The surface this nanobody covers on its target, an LptE family protein from unclassified Flavobacteriales, combines a hydrophobic patch at the C-terminus with neighbouring polar loops and short stretches of helix. Nothing here is measured experimentally: the structures and the effects on binding are all computed.

Target sequence: MKKFLYIPLILILSSCGFYTFSGASINADIKNIKIGYFINEAENFKANLDRDITQKLTDFIIEQTDLSVNSNNYEIEINGKIISYDISPISISSNDFANQNRLSISVNVDFKNYINEKENYNQNFTRYVDYKSDQNLEEIESELTDQILEEICVDIFNKTFVNW

Starting nanobody: QVQLVETGGGLVQAGGSLRLSCAASGNFSSLYKLGWFRQAPGKQRELVAAIIGDSLKIYADSVKGRFTISRDNTKGSVYLQMNSLKPEDTAVYYCAAKEDTEDDEPKSYWGRGTQVTVSS

Predicted complex (target, then binder):
């Protein structure tokens, strides 16, 4: 008889404890971020693009915020994938028709804020650079992709933390 | 509704310091993002510093190590301590805030700005 009375009481106390912990803060405490390794899904594969954007984004966040990167305990999470890597001819002027190419990179980013779900987004980010069609892409590709990925990381950071 | 009022701007020599203050009227505890933006003539408005939630601080690369953002929940205020000022810091500085509200579209608030001028 008394054993059954204690079991229900213990359960009620446990529920109150959970409620107290979850209701303690009006302003969320965001200390940790998970940054998922970017998945390269582009048809035109380029080596190390996934590593490079993951590292650039991680470095940018560490330098600009006081967040800690933590895959096991986090309040916010970024996952991304490279969805296109494209080279297209472009026209700039009538004198230089089809004289330049555009290298374009697009990524998809899924951001989760587990403290404030209204901050969640899923968005594509696209940047490009134009180069002369007589340039050897193999010689300049690393410089062009480095520039594009840096610009994409700035756009991701601004969307995630700066756009108000 | 929340209104934001900036004070503490002015003229200062390079290497000097200023402290900007932003007083919020209304429900300060509902504000999820608090921050400072600046706009120099002919340039776009840019983030200077922000506090997101209780403790997450963000600084633009150009001001990191020189500027410090803080909040006082008792006074309903946010501050920007600006040290080692450079002529490049010359701008109108805006206080900004964003609500954490149950509404689908959380509101953002902007102050009218305060001029900071750093002479060389």
């Amino acid at each position: 008889m008394k054993k059954f009375l204690y079991i229900p009481l213990i359960l009620i106390l446990s529920s109150c404890g959970f409620y107290t912990f979850s209701g303690a803060s009006i302003n969320a405490d965001i200390k940790n971020i998970k940054i998922g390794y970017f998945i390269n899904e582009a048809e035109n594969f380029k080596a190390n693009l996934d590593r490079d954007i993951t590292q650039k984004l991680t470095d940018f966040i560490i330098e600009q915020t006081d967040l800690s990167v933590n895959s096991n305990n986090y309040e916010i999470e970024i996952n991304g994938k490279i969805i296109s890597y494209d080279i297209s001819p472009i026209s700039i002027s009538s004198n230089d028709f089809a004289n330049q190419n555009r290298l374009s990179i697009s990524v998809n980013v899924d951001f989760k804020n587990y403290i404030n779900e209204k901050e969640n987004y899923n968005q594509n980010f696209t940047r490009y650079v134009d180069y002369k069609s007589d340039q050897n892409l193999e010689e300049i590709e690393s410089e062009l992709t480095d520039q594009i990925l840096e610009e994409i990381c700035v756009d991701i950071f601004n969307k995630t933390f700066v756009n108000w | 509704q929340v209104q934001l009022v900036e004070t503490g701007g002015g003229l200062v020599q390079a290497g000097g310091s200023l402290r900007l203050s932003c007083a919020a009227s209304g429900n300060f505890s509902s504000l999820y993002k608090l921050g400072w933006f600046r706009q120099a003539p002919g340039k776009q408005r840019e983030l200077v510093a922000a506090i997101i939630g209780d403790s997450l601080k963000i600084y633009a690369d150009s001001v990191k190590g020189r500027f410090t953002i803080s909040r006082d929940n008792t006074k309903g205020s946010v501050y920007l301590q600006m040290n080692s000022l450079k002529p490049e810091d010359t701008a109108v500085y805006y206080c900004a805030a964003k609500e954490d509200t149950e509404d689908d579209e959380p509101k953002s608030y902007w102050g009218r700005g305060t001029q900071v001028t750093v002479s060389s």

Numbering runs sequentially along each chain, not by an antibody scheme. At the start, binder F37, A50 and A96 pack against target W164, and binder K33 forms a salt bridge with target E119. CDR2 covers target F157 and F161 and pairs its backbone with target Q64 and D66, while CDR3 reaches target K118. Each variant mutates the best design so far and is compared with it.

Against the starting design, L34->I + D100->N is predicted to give a better binder. In CDR1, either side chain at 34 only grazes target W164. In CDR3, N100 keeps the aspartate's light touch on target N116 and also brushes target I26 and N27, while the backbone of binder L31 gains a hydrogen bond to that N27. A neutral amide may suit these loops better than a charge, though the two mutations are not separated. Both are carried forward.

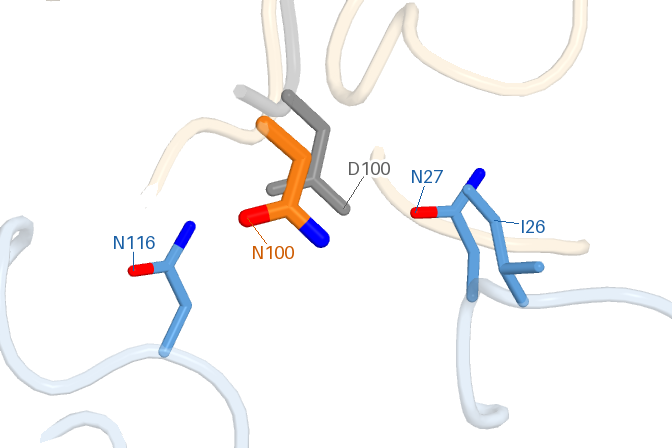
D100->N beside target I26, N27 and N116, with the old side chain gray, the new one orange and target residues blue. Dashes in these pictures mark polar contacts in a single prediction; a bond that most other predictions lack is treated as absent in the text.

S29->F + E102->G probably leaves the nanobody binding less tightly. In CDR1, F29 packs against target I26, which serine only brushed, and CDR3 position 102 stays marginal at target K118. The contacts do not explain the loss, although glycine may loosen the loop. Neither mutation is kept.

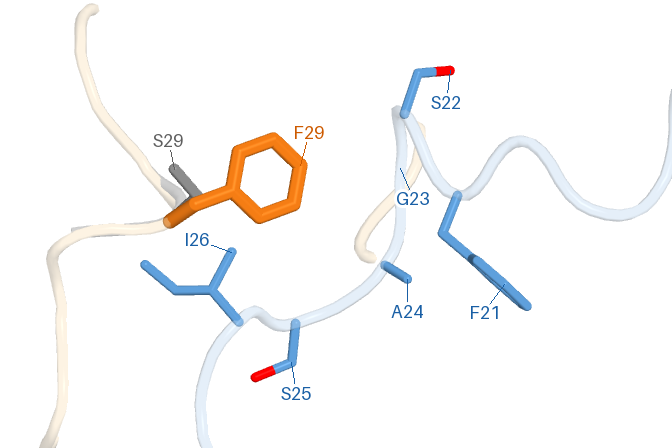
S29->F with target residues F21 through I26.

For S29->L + L56->F, the predicted verdict is a severely impaired binder. No reliable binding arrangement emerges, so there are no new contacts to read. In CDR2, L56 had fitted against target I30, D66 and L67. A rigid ring may be too bulky there, but the mutation at 29 could also contribute.

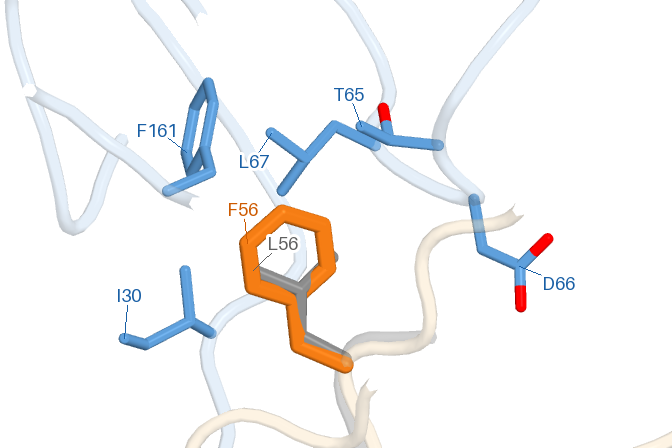
L56->F among target I30, T65, D66, L67 and F161.

The computed binding outlook for Y32->N + I34->W is strongly negative, and again the complex cannot be modelled with confidence. In CDR1, Y32 had packed against target I30, N116 and E119 and hydrogen-bonded to target N113. Asparagine probably lacks the reach to do both jobs, and tryptophan at 34 may crowd the nanobody's own core.

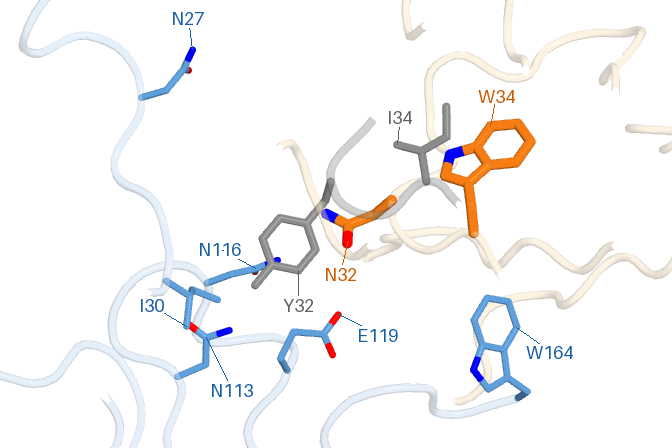
Y32->N + I34->W with target N27, I30, N113, N116, E119 and W164.

S55->P + E102->L comes out as a large predicted loss. In CDR2, proline trades the serine's hydrogen bond to target D29 for packing on target D29 and K31, and L102 has no lasting contact. Binder L31 also loses its hydrogen bond to target N27, and binder D54 its packing on target N27 and D29. Proline's constrained backbone may unsettle this turn.

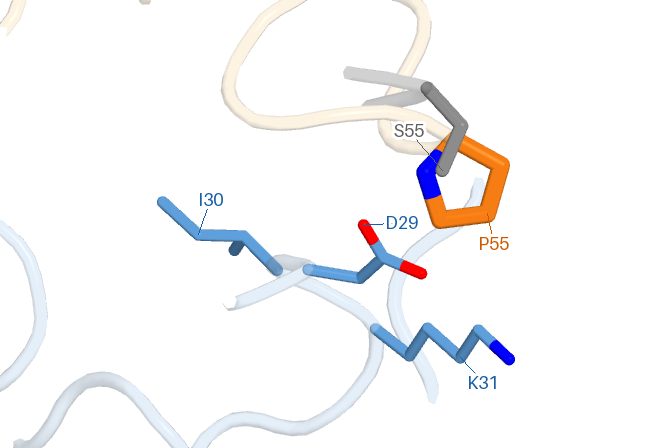
S55->P beside target D29, I30 and K31.

Against the best design so far, G35->E + D54->E is predicted to make a far poorer binder, with no dependable placement on the target. In CDR2, D54 had hydrogen-bonded to target S25 and packed against target N27 and D29. G35, in CDR1, had lain just within reach of target W164. Forcing a charged side chain in beside that ring is a plausible cause, though unproven.

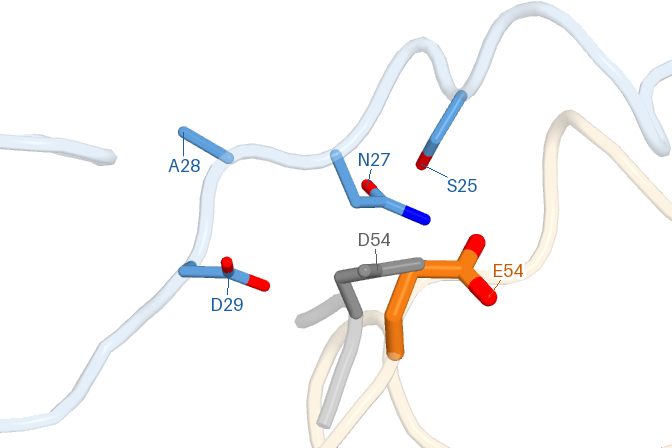
D54->E, laid onto the earlier design's pose, with target S25, N27, A28 and D29.

Y32->L + S55->D probably weakens binding greatly. L32 keeps only the packing on target E119 and has no hydroxyl to offer target N113. D55 makes no stable contact, as we might expect when a hydrogen-bond donor facing target D29 becomes another negative charge. Either could account for the result.

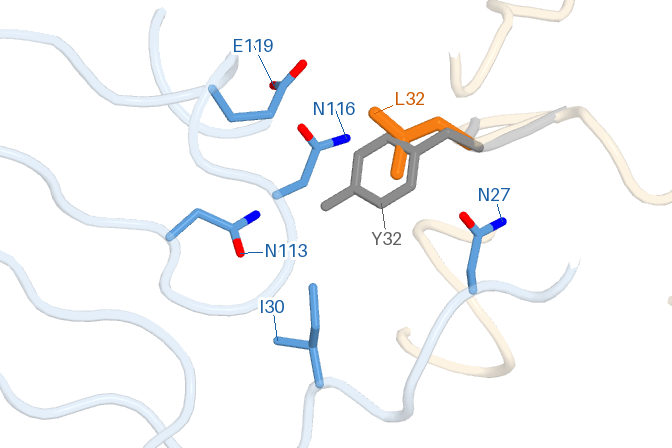
Y32->L with target N27, I30, N113, N116 and E119.

L31->Q + Y59->V is modelled as a badly impaired binder. In CDR2, V59 preserves the backbone pairing with target Q64, but the nanobody shifts. In CDR1, Q31 merely skims target F21, where L31 had bonded through its backbone to target N27. Binder Y32 loses target N113, N116 and E119, so a residue can lose its partners without being mutated itself.

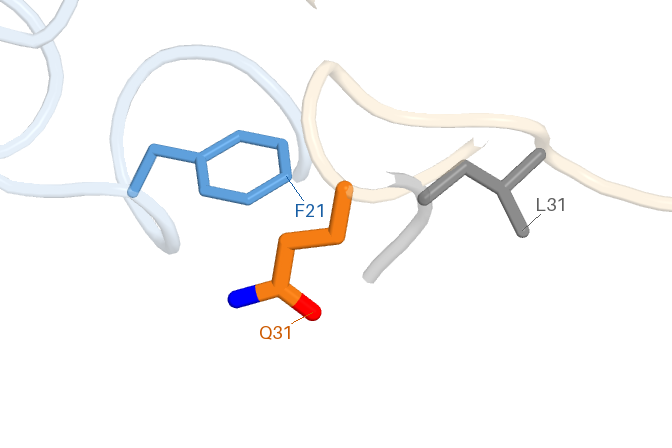
L31->Q near target F21.

For K57->T + I58->F, the predicted outlook is very poor, and no trustworthy complex results. In CDR2, K57 had paired its backbone with target D66, and I58 had packed against target T65, F157 and F161. Threonine could in principle keep that pairing, so crowding by the new ring is a reasonable, if unconfirmed, explanation.

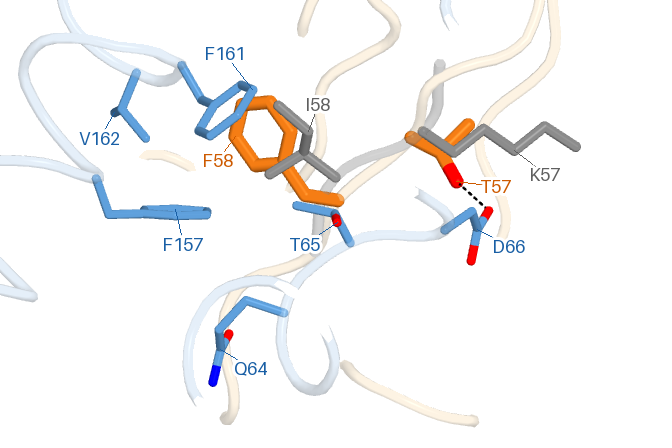
K57->T + I58->F with target Q64, T65, D66, F157, F161 and V162.

I52->V + Y59->F is predicted to be roughly neutral. In CDR2, the shorter V52 gives up packing on target F161 and just reaches target I30, and binder D54 slips off target N27. F59 retains the backbone bond to target Q64, suggesting that the tyrosine hydroxyl is dispensable. The best design so far stands.

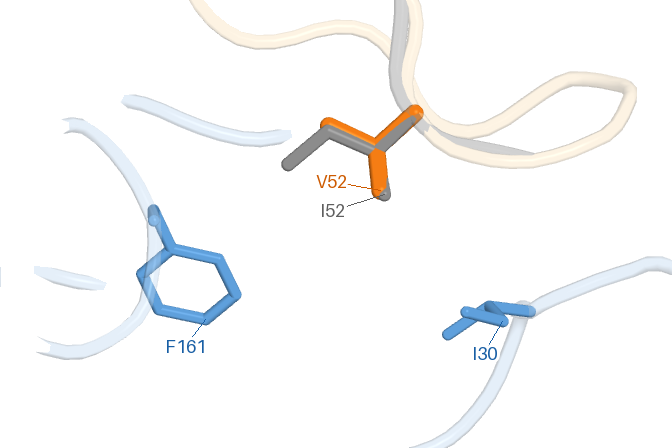
I52->V with target I30 and F161.

D54->P + S55->Q is expected to leave binding about unchanged, and is not adopted. P54 loses the hydrogen bond to target S25 but packs along target N27, A28 and D29, with no charge to repel the last. Q55 still hydrogen-bonds to target D29. The backbone of binder D103 gains a bond to target K118, while those of binder L31 and D61 lose theirs to target N27 and Q64. These exchanges may simply cancel.

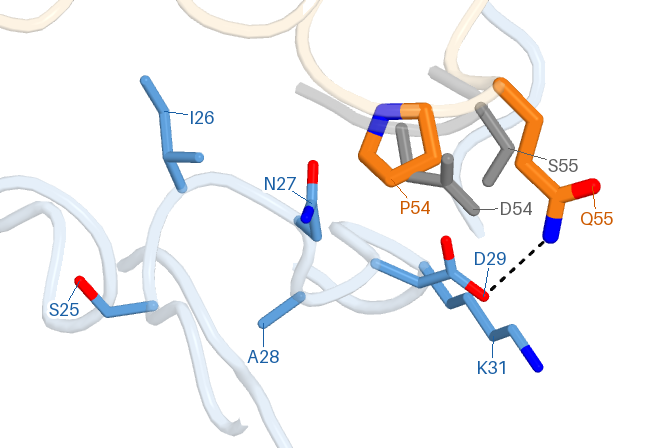
D54->P + S55->Q with target S25 through D29 and K31.

Y32->M + N100->D probably leaves the nanobody binding far less tightly. M32 holds none of the tyrosine's contacts, and D100 retreats to a faint touch on target N116. Binder L31 loses its bond to target N27, and binder D54 its packing on target D29. Every replacement of Y32 so far accompanies a large predicted loss, though always alongside another mutation.

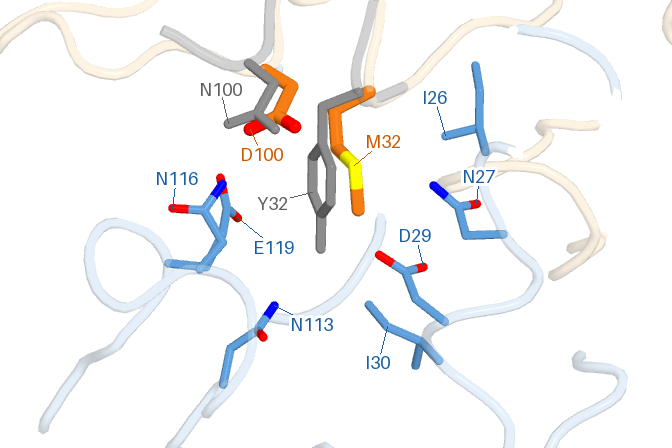
Y32->M + N100->D with target I26, N27, D29, I30, N113, N116 and E119.

For S29->M + S55->T, the computed verdict is a roughly equivalent binder, and neither mutation is kept. M29 brushes target I26 and N27 as serine did. T55 packs on target D29 instead of hydrogen-bonding to it, and binder D54 loses its packing there. The hydrogen bond from 55 therefore seems not to be essential.

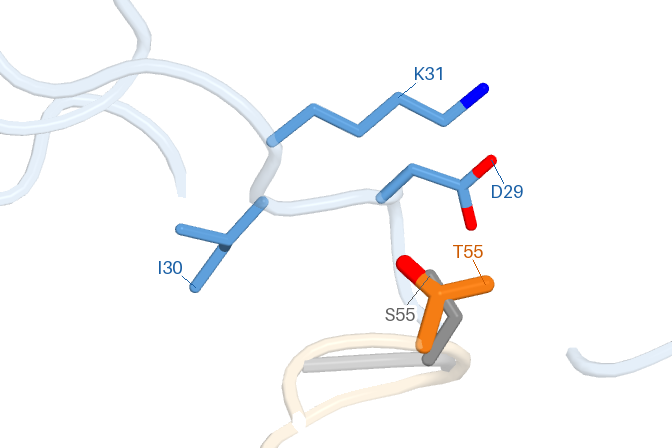
S55->T beside target D29, I30 and K31.

The predicted binding outlook for D54->E + I58->V is positive. E54 gives up target S25 and N27 but still packs on target D29, without the close approach of like charges that aspartate made. V58 keeps isoleucine's partners, target T65, F157 and F161. Eased repulsion or a more comfortable fit could explain the gain, and both mutations are carried forward. Since E54 is acceptable here, suspicion for the earlier loss falls more heavily on G35->E.

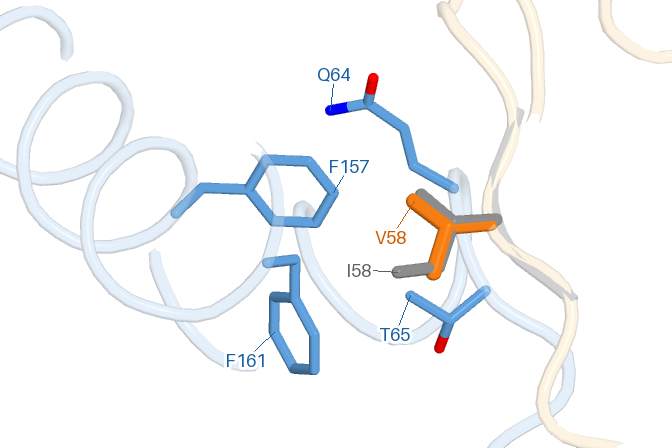
I58->V with target Q64, T65, F157 and F161.

I34->L + K98->F brings no clear predicted gain or loss, and is set aside. L34 grazes target W164 just as isoleucine did. In CDR3, F98 packs on that tryptophan as lysine did, suggesting that nonpolar surface matters more here than charge.

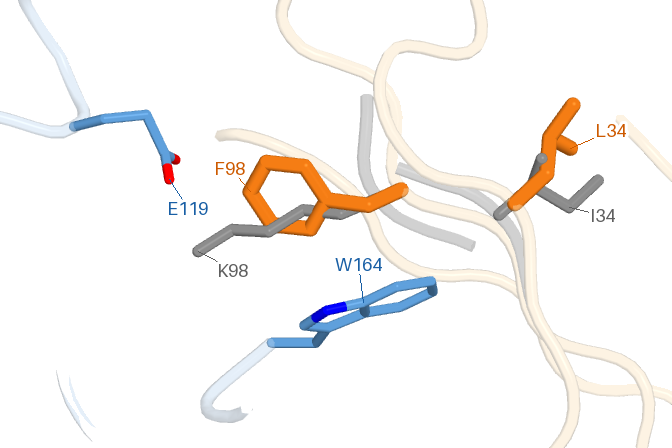
I34->L + K98->F with target E119 and W164.

Against the best design so far, I34->L + T101->S is predicted to make little difference, and is not adopted. L34 again skims target W164, and in CDR3 serine touches target K118 as lightly as threonine. The repeated tolerance of leucine hints, without proving, that D100->N mattered more in the first variant.

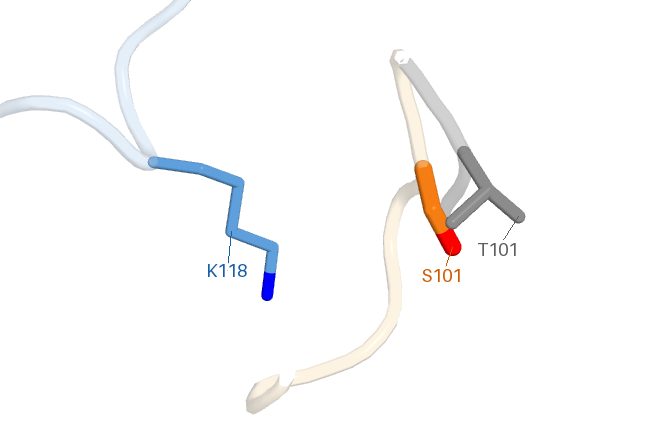
T101->S beside target K118.

The best design overall carries L34->I + D54->E + I58->V + D100->N. It is predicted to bind far better than the starting nanobody, with moderate confidence in the modelled interface, where binder N100 now hydrogen-bonds to target N116.

Final nanobody: QVQLVETGGGLVQAGGSLRLSCAASGNFSSLYKIGWFRQAPGKQRELVAAIIGESLKVYADSVKGRFTISRDNTKGSVYLQMNSLKPEDTAVYYCAAKENTEDDEPKSYWGRGTQVTVSS

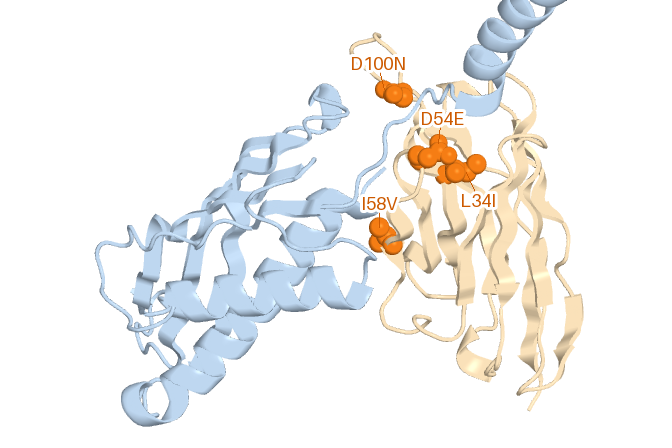
The final complex, with the target pale blue, the binder pale orange and side chains that differ from the start as orange spheres.

For this target, the predictions favor a close nonpolar fit over the C-terminal patch. Binder F37, A50, A96, K33 and K98 surround target W164, binder L47 meets target V162, and aliphatic side chains at binder 52, 56 and 58 cover target F161. Around the patch, they favor retaining the K33 salt bridge to target E119 and the backbone bonds from binder 57 and 59 to target D66 and Q64, and from CDR3 to target K118. Tyrosine at binder 32 supplies both a ring and a hydroxyl, with leucine preferred at 31, a neutral amide at 100, glutamate at 54 and an uncharged polar residue at 55.

They disfavor replacing binder Y32, large rings at binder 34, 56 or 58, glutamate at 35, and proline or aspartate at 55. Because every mutation is tried with a partner, these preferences remain inferences from pairs.